# Side-chain swaps in a minibinder against a Herpetosiphon DUF559 protein

The binding site on the DUF559 domain-containing protein from Herpetosiphon posed a problem of mixed chemistry. It spanned helices, strands and loops, with nonpolar side chains that favor burial lying among lysines and arginines that need water or a polar partner.

Target sequence: MDRLQIPYHLAQKIQAIAQTFRKVATPSEALLWEAIRGRKLDGRKFRRQHPIGSFIVDFICIEEMLIVEVDGAIHSDQYEADAERQALLECLGYRVLRLTADSVEHDLPNALAAIQGMWCI

Starting 68-residue minibinder: NEQEEEINDPNSPAGRAYMRAIQASFLSSLFRDLRKYFSKAEVREILMYAAEGNEMAKEVAEEVVAAQ

The two are predicted to dock like this:
Amino acid sequence: MDRLQIPYHLAQKIQAIAQTFRKVATPSEALLWEAIRGRKLDGRKFRRQHPIGSFIVDFICIEEMLIVEVDGAIHSDQYEADAERQALLECLGYRVLRLTADSVEHDLPNALAAIQGMWCI
Amino acid sequence: NEQEEEINDPNSPAGRAYMRAIQASFLSSLFRDLRKYFSKAEVREILMYAAEGNEMAKEVAEEVVAAQ
Repeated sequence: MDRLQIPYHLAQKIQAIAQTFRKVATPSEALLWEAIRGRKLDGRKFRRQHPIGSFIVDFICIEEMLIVEVDGAIHSDQYEADAERQALLECLGYRVLRLTADSVEHDLPNALAAIQGMWCI
Repeated sequence: NEQEEEINDPNSPAGRAYMRAIQASFLSSLFRDLRKYFSKAEVREILMYAAEGNEMAKEVAEEVVAAQ
């Protein structure tokens, strides 16, 4: 691992894949899912842990081409990888809304309103 | 609609099979790229590192390596 001299572009790919595999449903993700599942939010069908390209997204509403990600604490090293991931998803035609875990846990009505503000249909 | 819910349910047989296929695709692609630079044993080590924290992914990583 640390002793291997892995080319930078492969190290980035390893990290992206590892992050995908290490995703664990957080309390905030569980709260949001309960509020949107079963078409509870304006009749839209959401799926959770949905694969797209080489990534797995937290929540997706395919009919709106909308991805919703709930992020935990923000770290500077993760911003670059997250930005590249978001750009790839947007290149595929999806709009990406990022919510903080804090907003979901402490202001769920406002988080839901942010999602509703993304409707195109 | 029940078919859609079954795939979205990670605990259902259809949902587990779907996730395994995706993980296999990711890990097989990574295996091929890394084998250009590293031995099979070294690549296994890297794949197991990438799969750490996900038991299904660890199983898939072993399968990907063994299929070589």

All structures and shifts in binding described here were computed, and none was checked by experiment. Each mutant was made from, and compared with, the best design so far, called the working design.

## F26M+E52S

Compared with the starting binder, F26M+E52S produced far tighter predicted binding and became the working design. In binder helix 2, Phe26 had lain against target Ile17, Phe21 and Ser54. Met26 exchanged Ile17 for Ile56, perhaps because its flexible chain fitted better. In helix 3, Ser52 gave up a backbone hydrogen bond with target Arg22. Elsewhere, binder Glu4 and Glu5 gained salt bridges to target Lys45 and Arg37, and binder Asn8 a backbone hydrogen bond with target Arg48. Neither swap was tested alone.

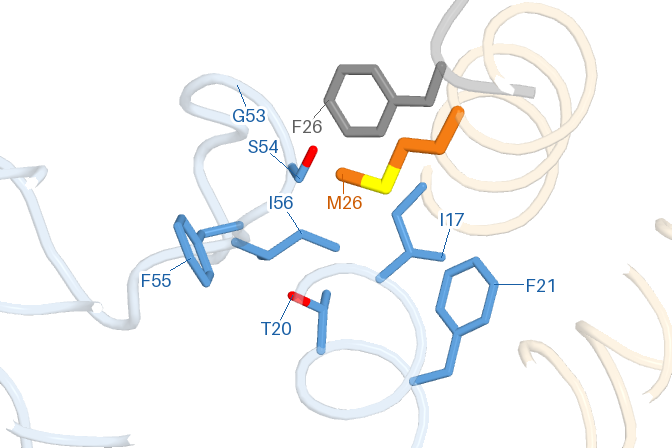
F26M near target Ile17, Phe21, Ser54 and Ile56, with the old side chain gray, the new one orange and target residues blue. Only one of the repeated predictions is pictured each time, with dashes for its possible hydrogen bonds; the description keeps to bonds found in a majority of the models.

## N8D+E42Q+S52K

N8D+E42Q+S52K made the binder inferior to the working design in predicted binding. In helix 1, Asp8 lost the asparagine's contacts with target Trp33 and Arg48. In helix 3, Gln42 still met target Leu4, while Lys52 only grazed the like-charged target Arg22. Polar links from binder Tyr18 and Glu45 also disappeared.

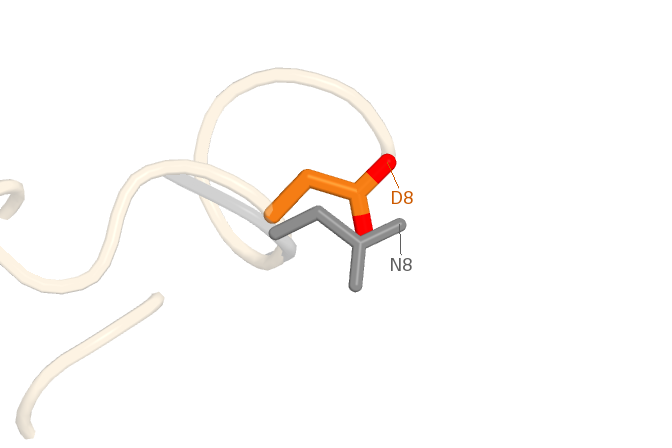
N8D, with the old binder superimposed on the new pose.

## L27I+E42D+A50G

When L27I+E42D+A50G was modeled, the complex was greatly destabilized, and no reliable arrangement emerged. Binder Leu27 had rested on target Phe21 and binder Glu42 on target Leu4, while Ala50 had only brushed the target. Altered branching, shorter reach or a glycine loosening helix 3 could each have contributed.

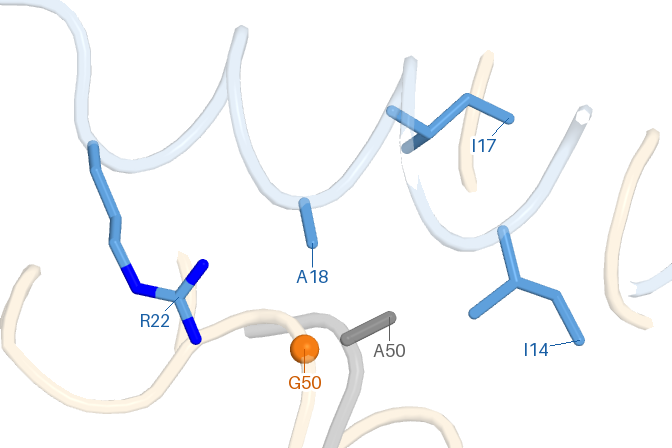
A50G near target Ile14, Ile17, Ala18 and Arg22.

## I22E+E42Q

Were I22E+E42Q adopted, the target would be held more weakly, the model indicated. Binder Ile22 in helix 2 had covered target Pro51 and Ile56, whereas Glu22 paired with target Arg48. Binder Gln42 stayed on target Leu4. The new ion pair apparently could not offset the loss of nonpolar packing and of both helix 1 salt bridges.

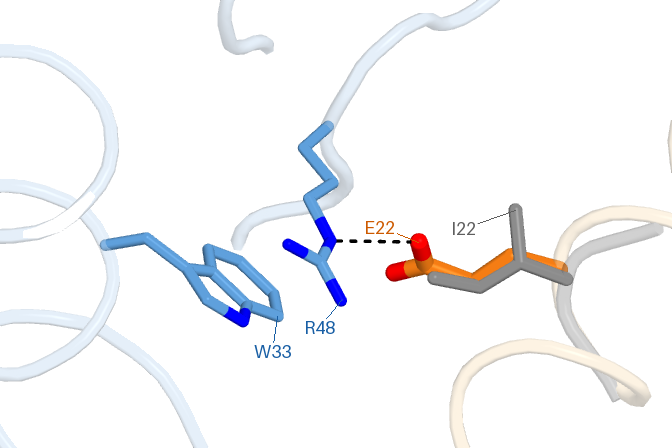
I22E near target Trp33 and Arg48, with the old binder superimposed on the new pose.

## Y18R+E45A

For Y18R+E45A, predicted binding improved, and both swaps were carried forward. In binder helix 2, Tyr18 had hydrogen-bonded to the backbone of target Gln49. Arg18, with several donor groups, reached that of target Arg48 too. This may have outweighed Ala45 losing the glutamate's links to target Met1 and Arg3, along with reduced packing by binder Leu34 and Phe38, although the swaps were not separated.

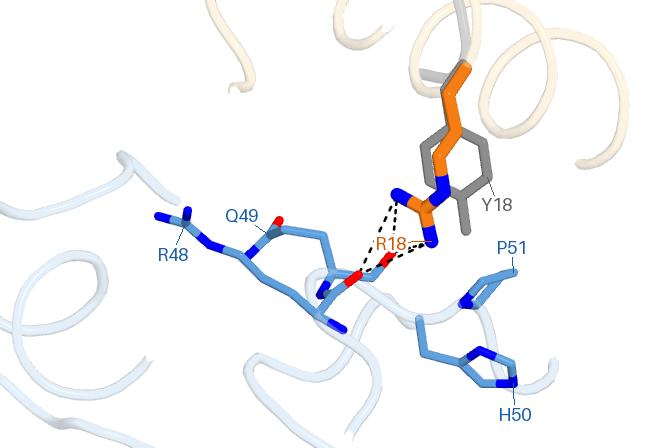
Y18R near target Arg48, Gln49, His50 and Pro51.

## L30I+E42K

The main effect of L30I+E42K was to weaken the predicted interaction severely, leaving the binder's placement uncertain. Leu30 in binder helix 2 had nestled against target Lys13, Ile14 and Ile17, whereas binder Glu42 by then had no lasting contact. Disturbed packing was therefore plausible, though the charge reversal could not be excluded.

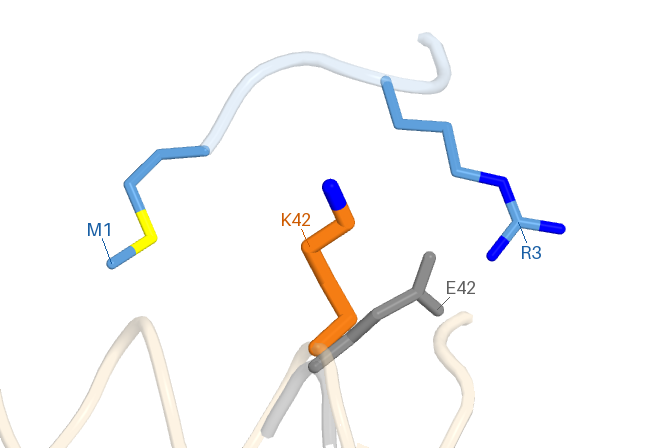
E42K near target Met1 and Arg3, with the mutant overlaid on the earlier pose.

## A51K

Compared with the working design, A51K produced far looser predicted binding, with no trustworthy geometry. Ala51 in binder helix 3 had only skimmed target Phe21, so lost contact explained little. A long, charged chain may have been hard to accommodate beside that ring.

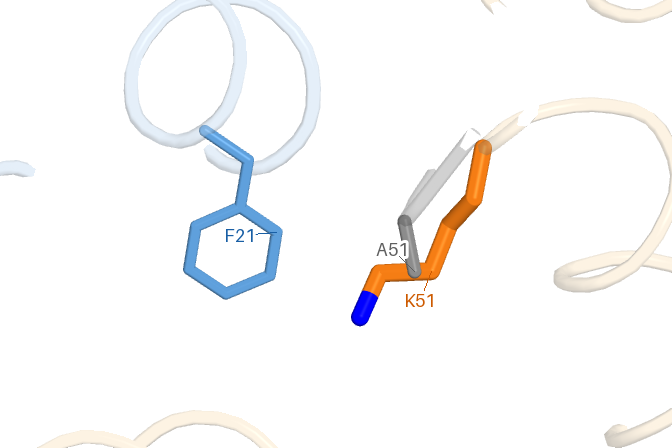
A51K near target Phe21, overlaid on the earlier pose.

## N8M+L27H

N8M+L27H made the binder far inferior in predicted affinity, and its position could not be settled. Binder Asn8 had engaged target Trp33 and Arg48, and binder Leu27 had met target Phe21. The more polar histidine may have suited that ring poorly, but its share of the loss was unknown.

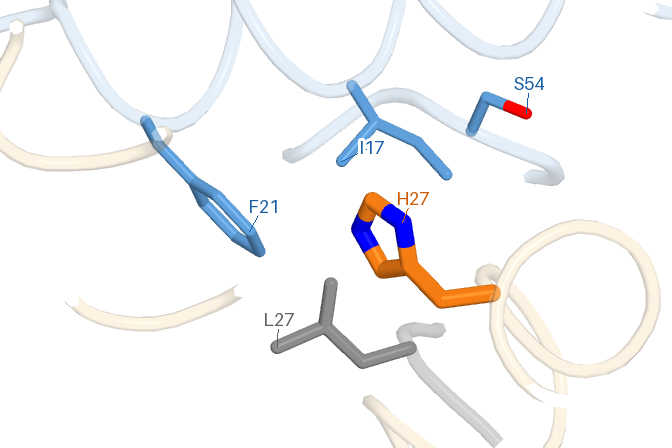
L27H near target Ile17, Phe21 and Ser54, overlaid on the earlier pose.

## L30V

When L30V was modeled, the complex was sharply destabilized and lacked a dependable structure. This lone swap isolated binder Leu30. Valine is also nonpolar, but it is shorter and branches next to the backbone, so it probably reached target Lys13, Ile14 and Ile17 poorly or weakened the helix.

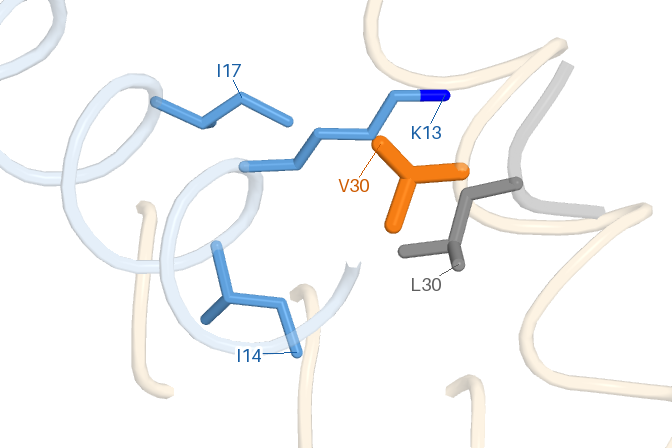
L30V near target Lys13, Ile14 and Ile17.

## L30V+A57S

Had L30V+A57S been adopted, the expected hold on the target would have been far weaker. No credible complex emerged. Serine added a hydroxyl where Ala57, in binder helix 4, had touched target Phe21, but L30V alone had sufficed for such a loss, obscuring any effect of A57S.

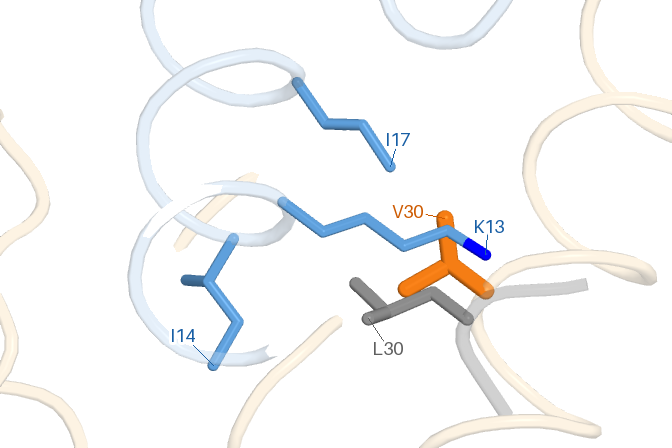
L30V near target Lys13, Ile14 and Ile17, overlaid on the earlier pose.

## N8Q

For N8Q, computed binding improved, and the swap joined the working design. Binder Asn8 had leaned on target Trp33 and made a backbone hydrogen bond with target Arg48. Gln8, the same amide on a longer chain, only grazed both, so the contacts did not explain the gain.

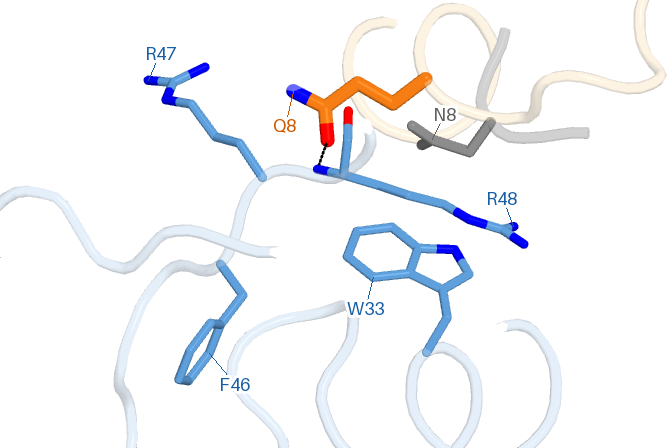
N8Q near target Trp33, Phe46, Arg47 and Arg48.

## Q8H+N54L

The key finding for Q8H+N54L was a greatly weakened predicted interaction, with no well-defined binding mode. Binder Gln8 had made only light contact, but Asn54, in a binder loop, had both touched target Phe21 and hydrogen-bonded to its backbone. A leucine side chain cannot make that bond, a possible cause that was not separated from Q8H.

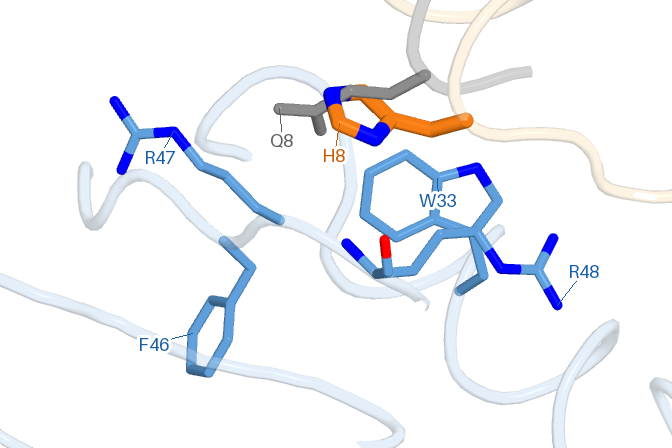
Q8H near target Trp33, Phe46, Arg47 and Arg48.

## E5D+F38H+A45E

Compared with the working design, E5D+F38H+A45E produced tighter predicted binding, and all three swaps were kept. In binder helix 1, Asp5 retained the salt bridge to target Arg37 and added packing against it and target Trp33. In a binder loop, Phe38 had contacted target Leu4 and Ile6. His38 kept the former, and its polar ring offered a hydrogen bond to the backbone of target Gln5. The restored Glu45 found no stable partner, while binder Leu34 and Glu42 gained contacts with target Ile14 and Leu4. No single swap could be credited.

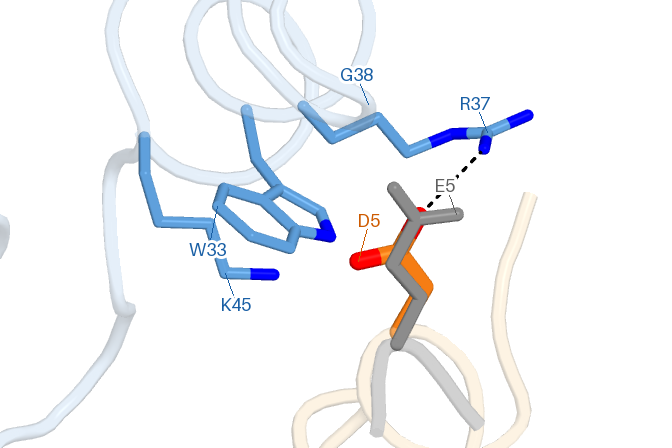
E5D near target Trp33, Arg37, Gly38 and Lys45.

## L27S+A50G

L27S+A50G left the binder far inferior in computed binding and without a reliable placement. Small, polar Ser27 presumably could not replace leucine against target Phe21, and Gly50 removed a methyl group near target Ile14, Ile17 and Ala18. Either could have been responsible.

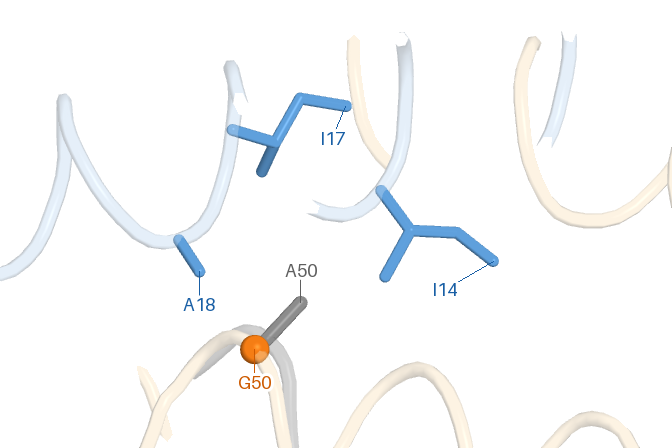
A50G near target Ile14, Ile17 and Ala18, overlaid on the earlier pose.

## P10V+L27N

When P10V+L27N was modeled, the complex was strongly destabilized and its geometry became uncertain. Pro10 had rested on target Arg48 and may have stiffened its binder loop, while Asn27 put an amide where leucine had met target Phe21. The two effects could not be distinguished.

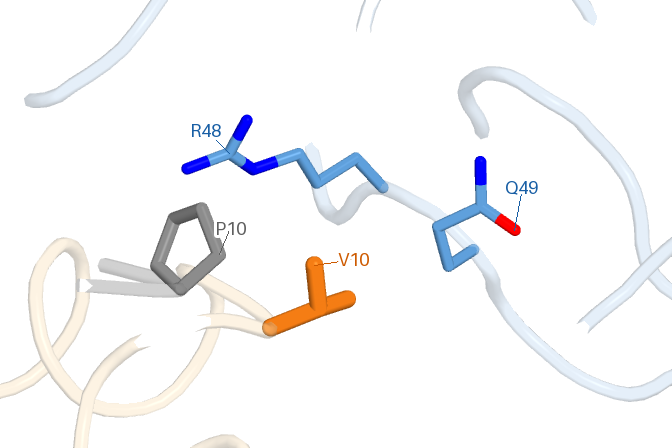
P10V near target Arg48 and Gln49.

## R18F

Were R18F adopted, the target would be held far more weakly, according to the prediction. Lacking side-chain donors, binder Phe18 lost the hydrogen bond to the backbone of target Gln49 and found no lasting contact. The salt bridge from binder Asp5 to target Arg37 also vanished, and new packing elsewhere apparently did not compensate.

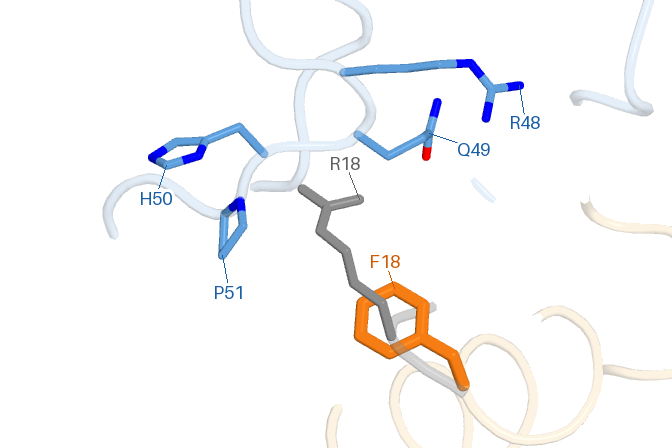
R18F near target Arg48, Gln49, His50 and Pro51.

## E5D+N8Q+Y18R+F26M+F38H+E52S

The best design carried these six net swaps. It was predicted to bind far better than the starting binder, through a confidently modeled interface.

Final sequence: NEQEDEIQDPNSPAGRARMRAIQASMLSSLFRDLRKYHSKAEVREILMYAASGNEMAKEVAEEVVAAQ

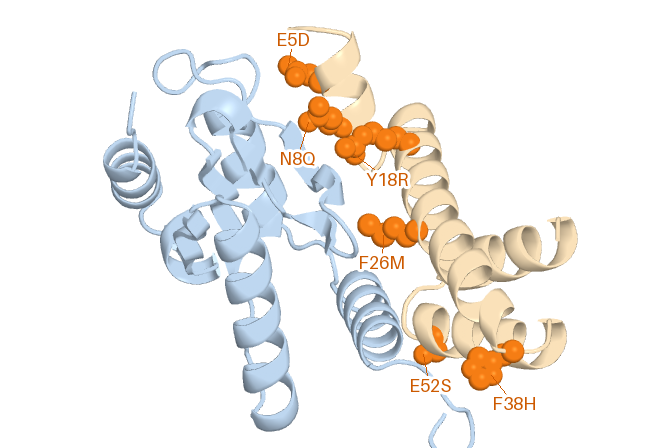
The final complex, with the target pale blue, the binder pale orange and side chains changed from the start as orange spheres.

The predictions favored a closely fitted nonpolar center. Binder Leu30 lay against target Ile14 and Ile17, binder Met26, Leu27 and Ala57 surrounded target Phe21, and binder Ile22 covered target Pro51 and Ile56. The evidence was firmest for Leu30, since the others changed only alongside other swaps.

Around that center, the favored design placed acidic binder residues 4 and 5 opposite target Lys45 and Arg37. It also hydrogen-bonded to the target backbone through Gln8, Arg18, His38 and Asn54, with single swaps supporting glutamine at 8 and a donor at 18. The predictions argued against valine at binder position 30, lysine at 51 and phenylalanine at 18. Less directly, they disfavored isoleucine at 30, glutamate at 22, glycine at 50, leucine at 54 and every tested replacement of Leu27.